# Side-chain substitutions in a nanobody against toluene monooxygenase

The target is toluene monooxygenase from a Rhodocyclaceae bacterium.

Target sequence: MSAFPFISNFQGDFLLQLVVSDVNANMDEVAESAAYHSVGRRVAPQPGKIVRVRKAGEADFFPRQLKVADSGLKPMDCLEFIFANPE

Starting nanobody, numbered sequentially rather than by an antibody scheme: EVQLVESGGGLVQTGGSLRLSCTASGSISSLFAIGWYRQVPGTQYELVAGIIFWDIIQYEDSVKGRFTISRDNAKNTLYLQMNSLKPEDTGMYYCAGGSLDDLPMSWGQGTQVTVSS

Here is the predicted structure of the unmutated complex.
């Protein structure tokens, strides 16, 4: 099974949500999955921004192209999603 | 929507044991994922142990071999047996669960675990 469930702590959202992605997804794809459940619902879109991903409680964001399978993340970990400039 | 209520927390000395219980208002076995999360003051939630994909068990590395998650479907109850407790296990422990629909996670009120040296 390649499914990767996690808890989304999305910037600006007041709900923590169960979201399911894939262990072969990279962090941008994980962020897209999380954003689907928050942005345009309880969180306003921020045009021109990307969404970065980090494990909740950690300061550093994962590299955008890093796959879940290579990240050390475990199913049901809590992830933080933050709007950022693309560079 | 499933309602979750935790119990079994308390004060215990290093090396001691506690058993947490989480009673569900609905069928616990129908949840895609259910588990225990903990939060120490000033930190984010950390998964401690979970039953995911209805029957696959996961543990945080720091608790493997010391904690055991289990459920009793007839009693609609999830358990966390915590052995060899350490001061770093101190925190508020929450039972949380979800299904595959578009609803938020259900969270209990939390039960405090305090491990003294």
């Amino acid at each position: 099974m390649s499914a990767f469930p996690f808890i989304s702590n999305f910037q600006g959202d007041f709900l923590l949500q169960l979201v399911v992605s894939d262990v072969n997804a990279n962090m941008d794809e994980v962020a897209e999955s999380a954003a689907y459940h928050s942005v345009g619902r309880r969180v306003a879109p921020q045009p021109g921004k990307i969404v970065r991903v980090r494990k909740a409680g950690e300061a550093d964001f994962f590299p955008r192209q890093l796959k879940v399978a290579d990240s050390g993340l475990k199913p049901m970990d809590c992830l933080e999603f933050i709007f950022a400039n693309p560079e | 929507e499933v309602q979750l209520v935790e119990s079994g927390g308390g004060l215990v000395q290093t090396g001691g044991s506690l058993r947490l219980s989480c009673t569900a208002s609905g069928s616990i076995s129908s949840l895609f994922a259910i588990g225990w999360y903990r939060q120490v003051p000033g930190t984010q939630y950390e998964l401690v142990a979970g039953i995911i994909f209805w029957d696959i068990i996961q543990y945080e590395d720091s608790v493997k071999g010391r904690f055991t998650i289990s459920r009793d479907n007839a009693k609609n109850t999830l358990y966390l047996q915590m052995n060899s407790l350490k001061p770093e296990d101190t925190g508020m422990y929450y039972c949380a669960g979800g299904s595959l629909d578009d609803l938020p996670m259900s969270w209990g009120q939390g039960t405090q675990v305090t491990v003294s040296s």

All structures and binding outcomes here are computed predictions, not measurements.

## I51->F

With I51->F, predicted binding is much stronger than for the starting nanobody. Neither isoleucine nor phenylalanine at this CDR2 position keeps a steady contact with the target, so direct contacts do not explain the gain. Elsewhere, binder K64 no longer lies near the like-charged target K74, which may remove some repulsion. This design becomes the template, the best so far, on which further substitutions are made.

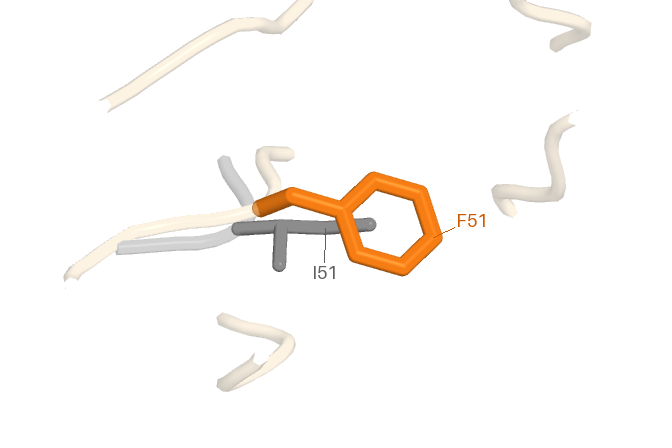
I51->F is shown with the old side chain in gray and the new in orange; target residues, blue in these close-ups, are too distant to appear. These views use one predicted model apiece and draw its polar contacts as dashes; the discussion ignores those that don't recur across predictions.

## S99->I

S99->I is expected to hurt considerably. Serine in CDR3 only grazes target L18, and isoleucine does no more. The contacts offer no explanation, though the loop may need a small polar residue here to hold its shape. The template stays.

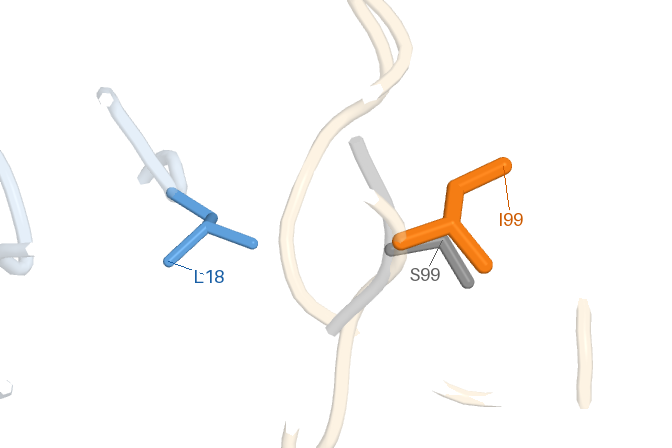
S99->I is shown beside target L18.

## F53->L + S99->I

The modelled interface deteriorates sharply with F53->L + S99->I, and the pair is dropped. The template's F53, in CDR2, rests against target A3 and P5, but the variant cannot be placed reliably. Since S99->I is damaging alone, the effect of losing the ring remains unclear.

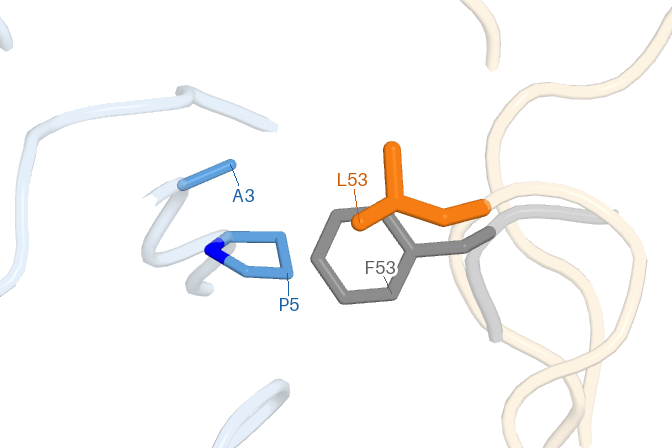
F53->L is shown with target A3 and P5.

## F32->H + S99->N

F32->H + S99->N is computed to be highly unfavorable and is not kept. Histidine puts a more polar ring where CDR1 meets target P5 and L18, while asparagine enlarges position 99. No dependable binding arrangement emerges, and either change could be responsible.

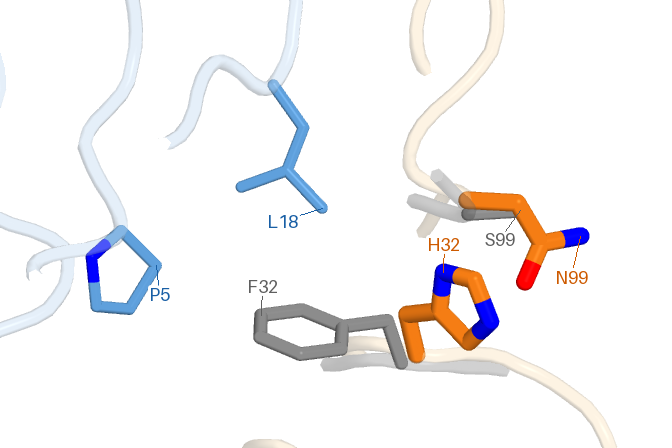
F32->H + S99->N is shown with target P5 and L18.

## G98->F

Predicted binding is far weaker with G98->F. The CDR3 glycine lies at the edge of contact with target L18, and the variant's position on the target is uncertain. A large ring may not fit, or the loop may rely on backbone angles that favor glycine. G98 is retained.

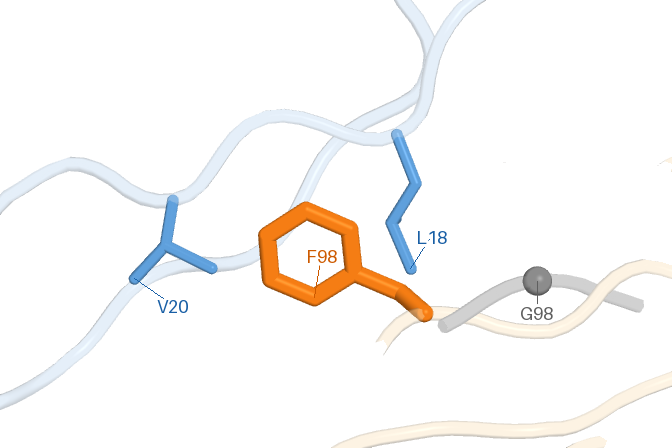
G98->F is shown near target L18 and V20.

## Q58->W + G98->D

Q58->W + G98->D is expected to hurt badly, leaving the template unchanged. Tryptophan adds bulk where CDR2 meets target P75, and aspartate brings a charge near the hydrophobic target L18. With no trustworthy model of the complex, the new contacts are unknown, but the loss of G98 is again a suspect.

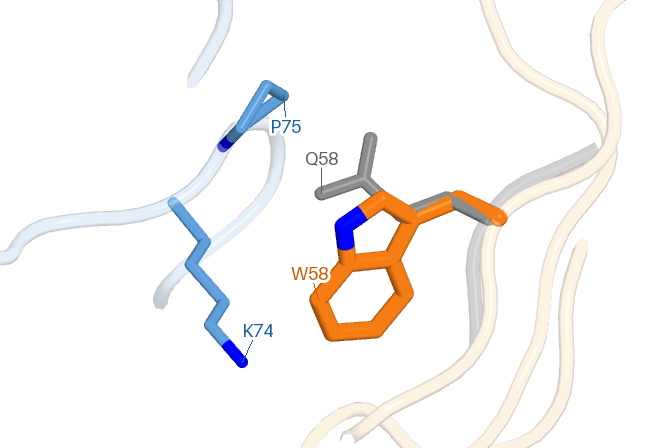
Q58->W is shown with target K74 and P75, the variant overlaid on the earlier design's pose.

## I52->Y + S99->R + D102->Y

For I52->Y + S99->R + D102->Y, predicted binding is much weaker. In CDR2, Y52 keeps isoleucine's contacts with target P75 and M76 and adds P5, while R99 still only brushes target L18. In CDR3, Y102 lies against target V19, V20 and H37 but gives up aspartate's hydrogen bond to H37 and salt bridge to R41. The added packing may not repay those polar losses, although replacing S99 could also account for the result. None of the three is kept.

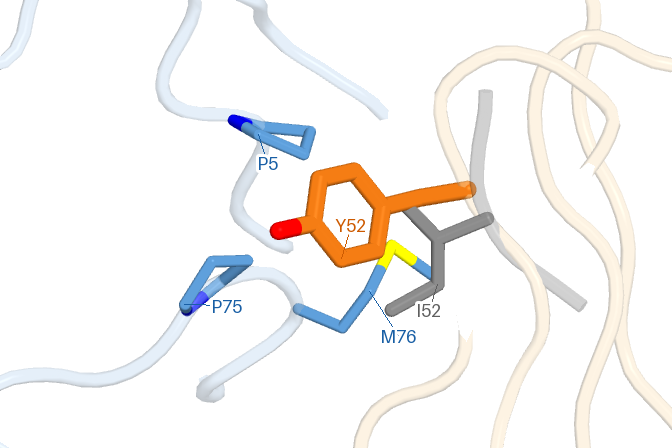
I52->Y is shown with target P5, P75 and M76.

## I52->W + I56->K

The modelled interface improves with I52->W + I56->K. The broad indole of W52 covers target A3 and P5 as well as the P75 and M76 that isoleucine reaches. Binder F32, A33 and Y37 gain contacts with target V20, L18 and M76 respectively, while binder F53 loses P5 and M105 loses M76. Position 56 has no lasting target contact before or after, so tryptophan's wider hydrophobic coverage is the likelier cause, though it is not tested alone. Both enter the template.

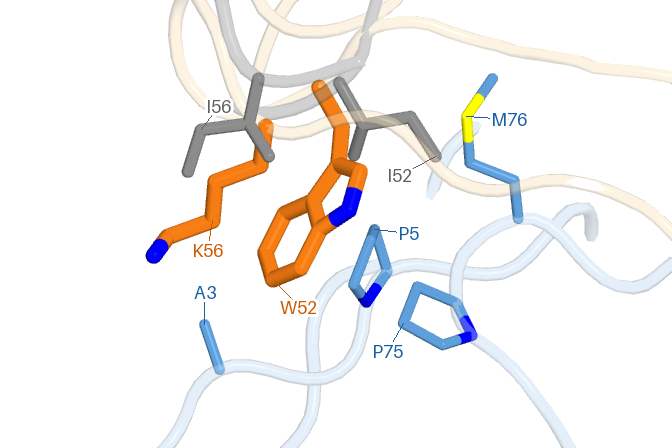
I52->W + I56->K is shown with target A3, P5, P75 and M76.

## A33->V + G98->Q

A33->V + G98->Q is computed to be very unfavorable. V33 in CDR1 meets target L18, as alanine does, and Q98 both presses against L18 and hydrogen-bonds to its backbone. However, binder M105 loses its backbone hydrogen bond with target L16, and binder L100 leaves target V20. This suggests that a new local bond comes at the cost of displacing CDR3. The template stands.

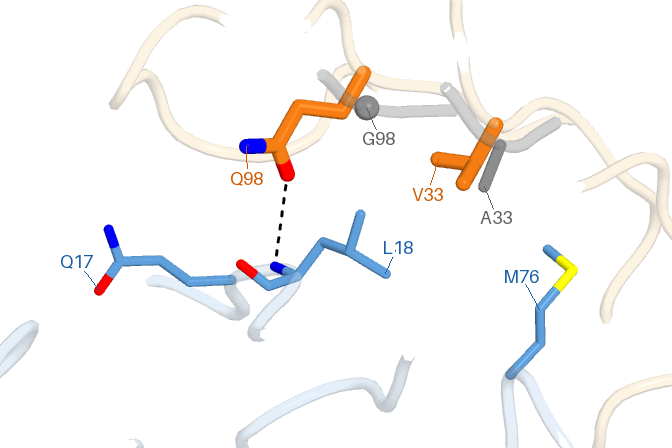
A33->V + G98->Q is shown with target Q17, L18 and M76.

## G50->P

With G50->P, the modelled interface deteriorates greatly. Proline turns a marginal CDR2 contact with target M76 into real packing, but binder Q44 loses a hydrogen bond to target N9, and binder Y45 and W52 lose target L16 and A3. Filling the space beside M76, or constraining the backbone, may shift the whole binding face. G50 stays.

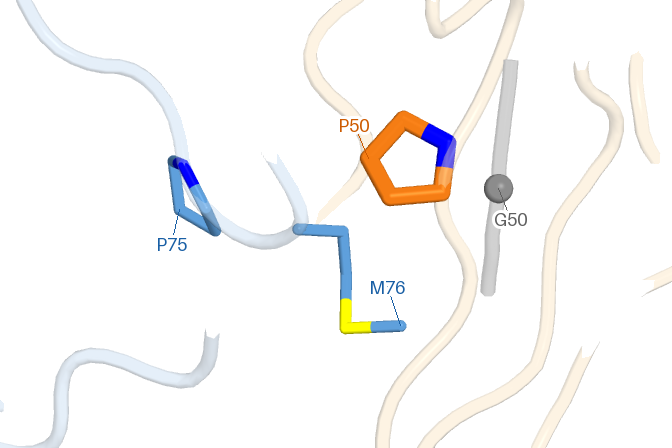
G50->P is shown with target P75 and M76.

## G98->S + L103->V

Predicted binding is far weaker for G98->S + L103->V, so neither is adopted. S98 sits more closely against target L18, while CDR3 position 103 trades a faint contact with target Q17 for one with L18. Binder A33, Y37 and W52 lose target L18, M76 and A3 respectively. Even serine may be too much at position 98, although valine could share the blame.

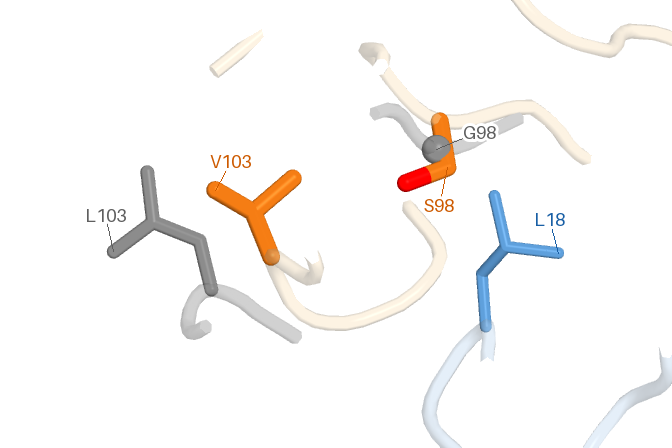
G98->S + L103->V is shown beside target L18.

## G35->V + G50->M + M105->A

G35->V + G50->M + M105->A is expected to hurt severely and is discarded. Both glycines lie just within reach of target M76, so larger residues may crowd it. Alanine also removes the CDR3 side chain that spans target I7, Q17 and L18. The variant has no reliable placement, and these effects cannot be separated.

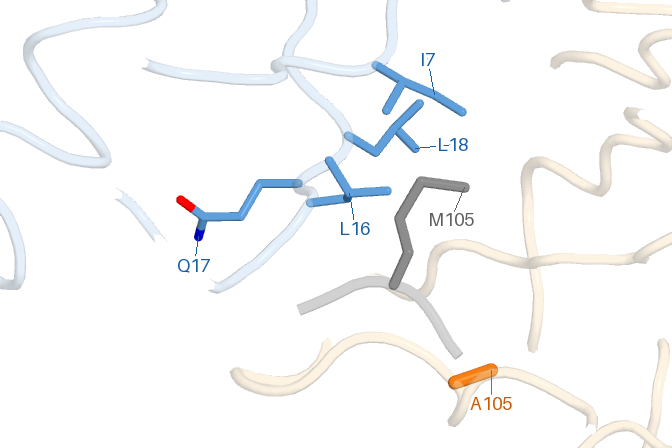
M105->A is shown with target I7, L16, Q17 and L18, the variant overlaid on the earlier design's pose.

## P104->V + M105->L

P104->V + M105->L is computed to be strongly unfavorable. V104 preserves the contact with target L15. L105 keeps target I7 and the backbone hydrogen bond with L16, but loses Q17 and L18. Binder L103 gains a backbone hydrogen bond with target L18, while binder Q44, Y45 and L100 lose target N9, L16 and V20. Proline's rigidity and methionine's reach may both help seat CDR3, and both remain in the template.

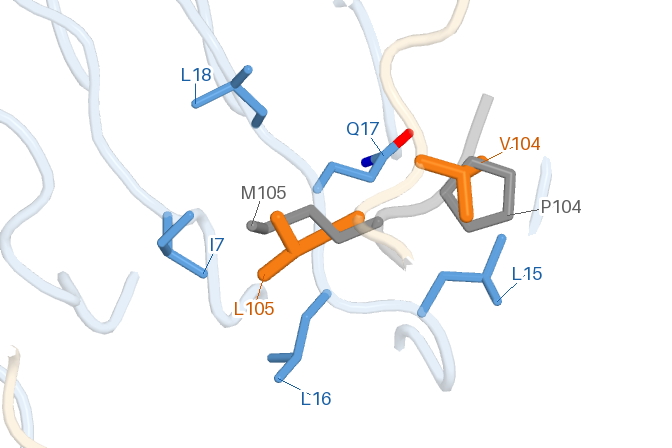
P104->V + M105->L is shown with target I7, L15, L16, Q17 and L18.

## G50->L + L100->M + L103->F

The modelled interface deteriorates markedly with G50->L + L100->M + L103->F, and the template is unchanged. The substitutions alter residues beside target M76, V20 and Q17 respectively, but the resulting complex is too uncertain to read. Crowding at position 50 would fit the earlier results, without clearing the two CDR3 changes.

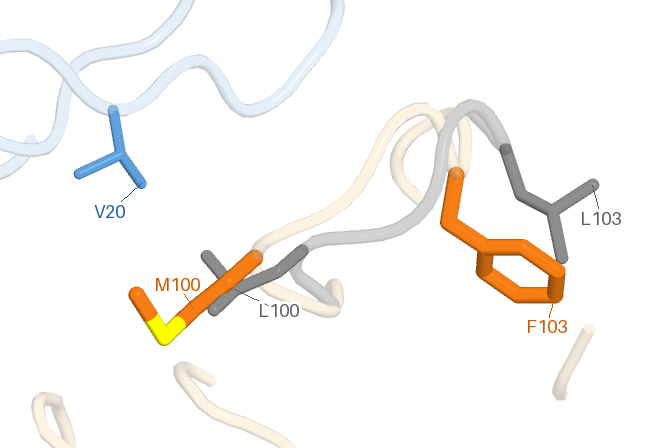
L100->M + L103->F is shown with target V20.

## A33->V + Q58->E

A33->V + Q58->E is expected to help. Valine extends alanine's contact with target L18 to P5 and M76, plausibly filling a small hydrophobic gap. E58 keeps target P75 but loses K74, forming no salt bridge with it. The contacts point to valine as the useful change, and its presence here suggests that G98->Q drove the earlier loss. Both substitutions join the template.

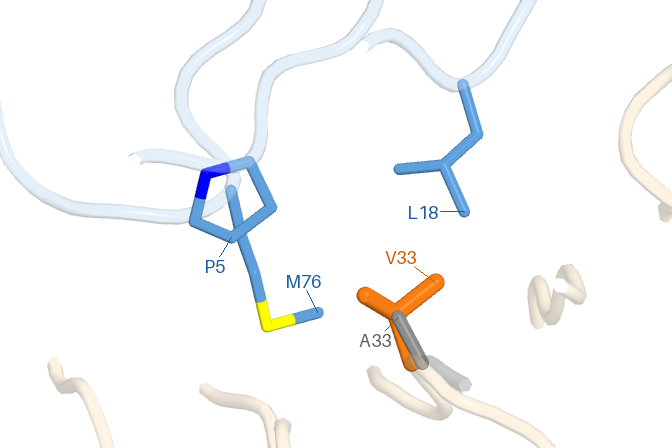
A33->V is shown with target P5, L18 and M76.

## F32->D + W54->G + E58->Q

Predicted binding is stronger with F32->D + W54->G + E58->Q. D32 gives up phenylalanine's packing against target P5, L18 and V20, retaining only a light touch on L18. Binder F53 now contacts target A3, P5 and V20, perhaps taking over from the missing ring. Position 54 in CDR2 has no steady target contact either way, and the restored Q58 regains target K74. Binder W52 loses target A3, and binder Q44 loses a hydrogen bond to target E80. No single substitution can be credited, and all three pass into the template.

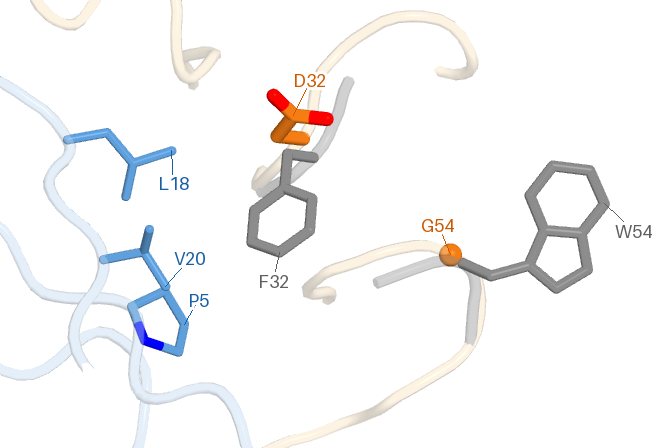
F32->D + W54->G is shown with target P5, L18 and V20.

## F53->L + S99->V

With F53->L + S99->V, predicted binding is much weaker. Leucine only skims target A3, where phenylalanine covers A3, P5 and V20. V99 remains marginal to target L18, and binder L100 loses target V19. Both the lost aromatic packing and the replacement of serine are plausible causes. The template is retained.

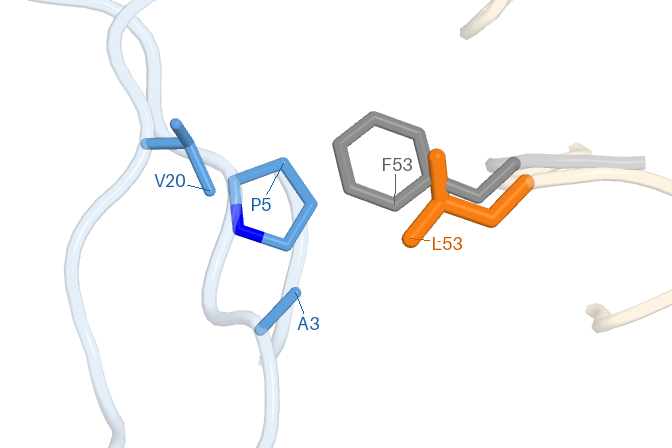
F53->L is shown with target A3, P5 and V20.

## The final design

The best design overall carries F32->D + A33->V + I51->F + I52->W + W54->G + I56->K, with position 58 back at its original glutamine. Its predicted binding is far stronger than the starting nanobody's, and its interface is modelled with confidence.

Final sequence: EVQLVESGGGLVQTGGSLRLSCTASGSISSLDVIGWYRQVPGTQYELVAGFWFGDKIQYEDSVKGRFTISRDNAKNTLYLQMNSLKPEDTGMYYCAGGSLDDLPMSWGQGTQVTVSS

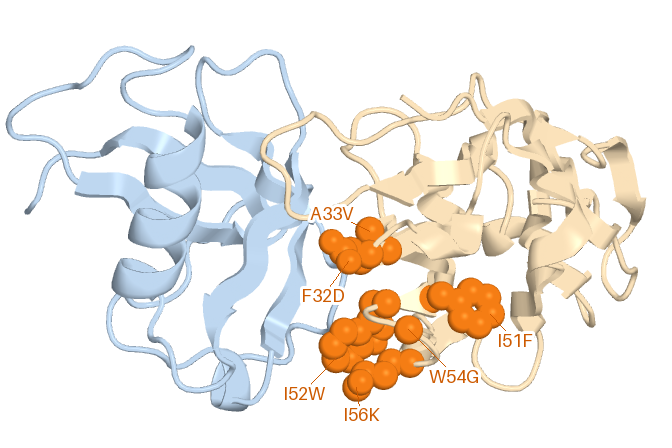
The whole final complex is shown with the target in pale blue, the binder in pale orange and the side chains that differ from the start as orange spheres.

## What this target wants from a binder

The predictions favor hydrophobic coverage of the target surface formed by A3, P5, L18, V20, P75 and M76. The binder supplies it with large aromatics at 52 and 53, a compact valine at 33 and leucine at 100. Phenylalanine at 51 is also favored, apparently indirectly, while position 32 can do without its ring in the final setting.

Along target I7 and L15 to L18, the favored designs keep a rigid P104, an aromatic W107 and a long, flexible M105 whose backbone hydrogen-bonds to target L16. The framework takes part too: binder Y37 and L47 meet target M76, and Y45 meets target L16. Polar anchors complete the interface, with the acidic binder D102 engaging target H37 and R41, binder D61 pairing with target K74, and binder Q44 hydrogen-bonding to target N9.

The predictions argue against replacing binder G50, G98 or S99. Every design that does so fares much worse, including one single substitution at each site. These small residues make little contact but may let the others settle into place, so a new contact is best judged together with those it displaces.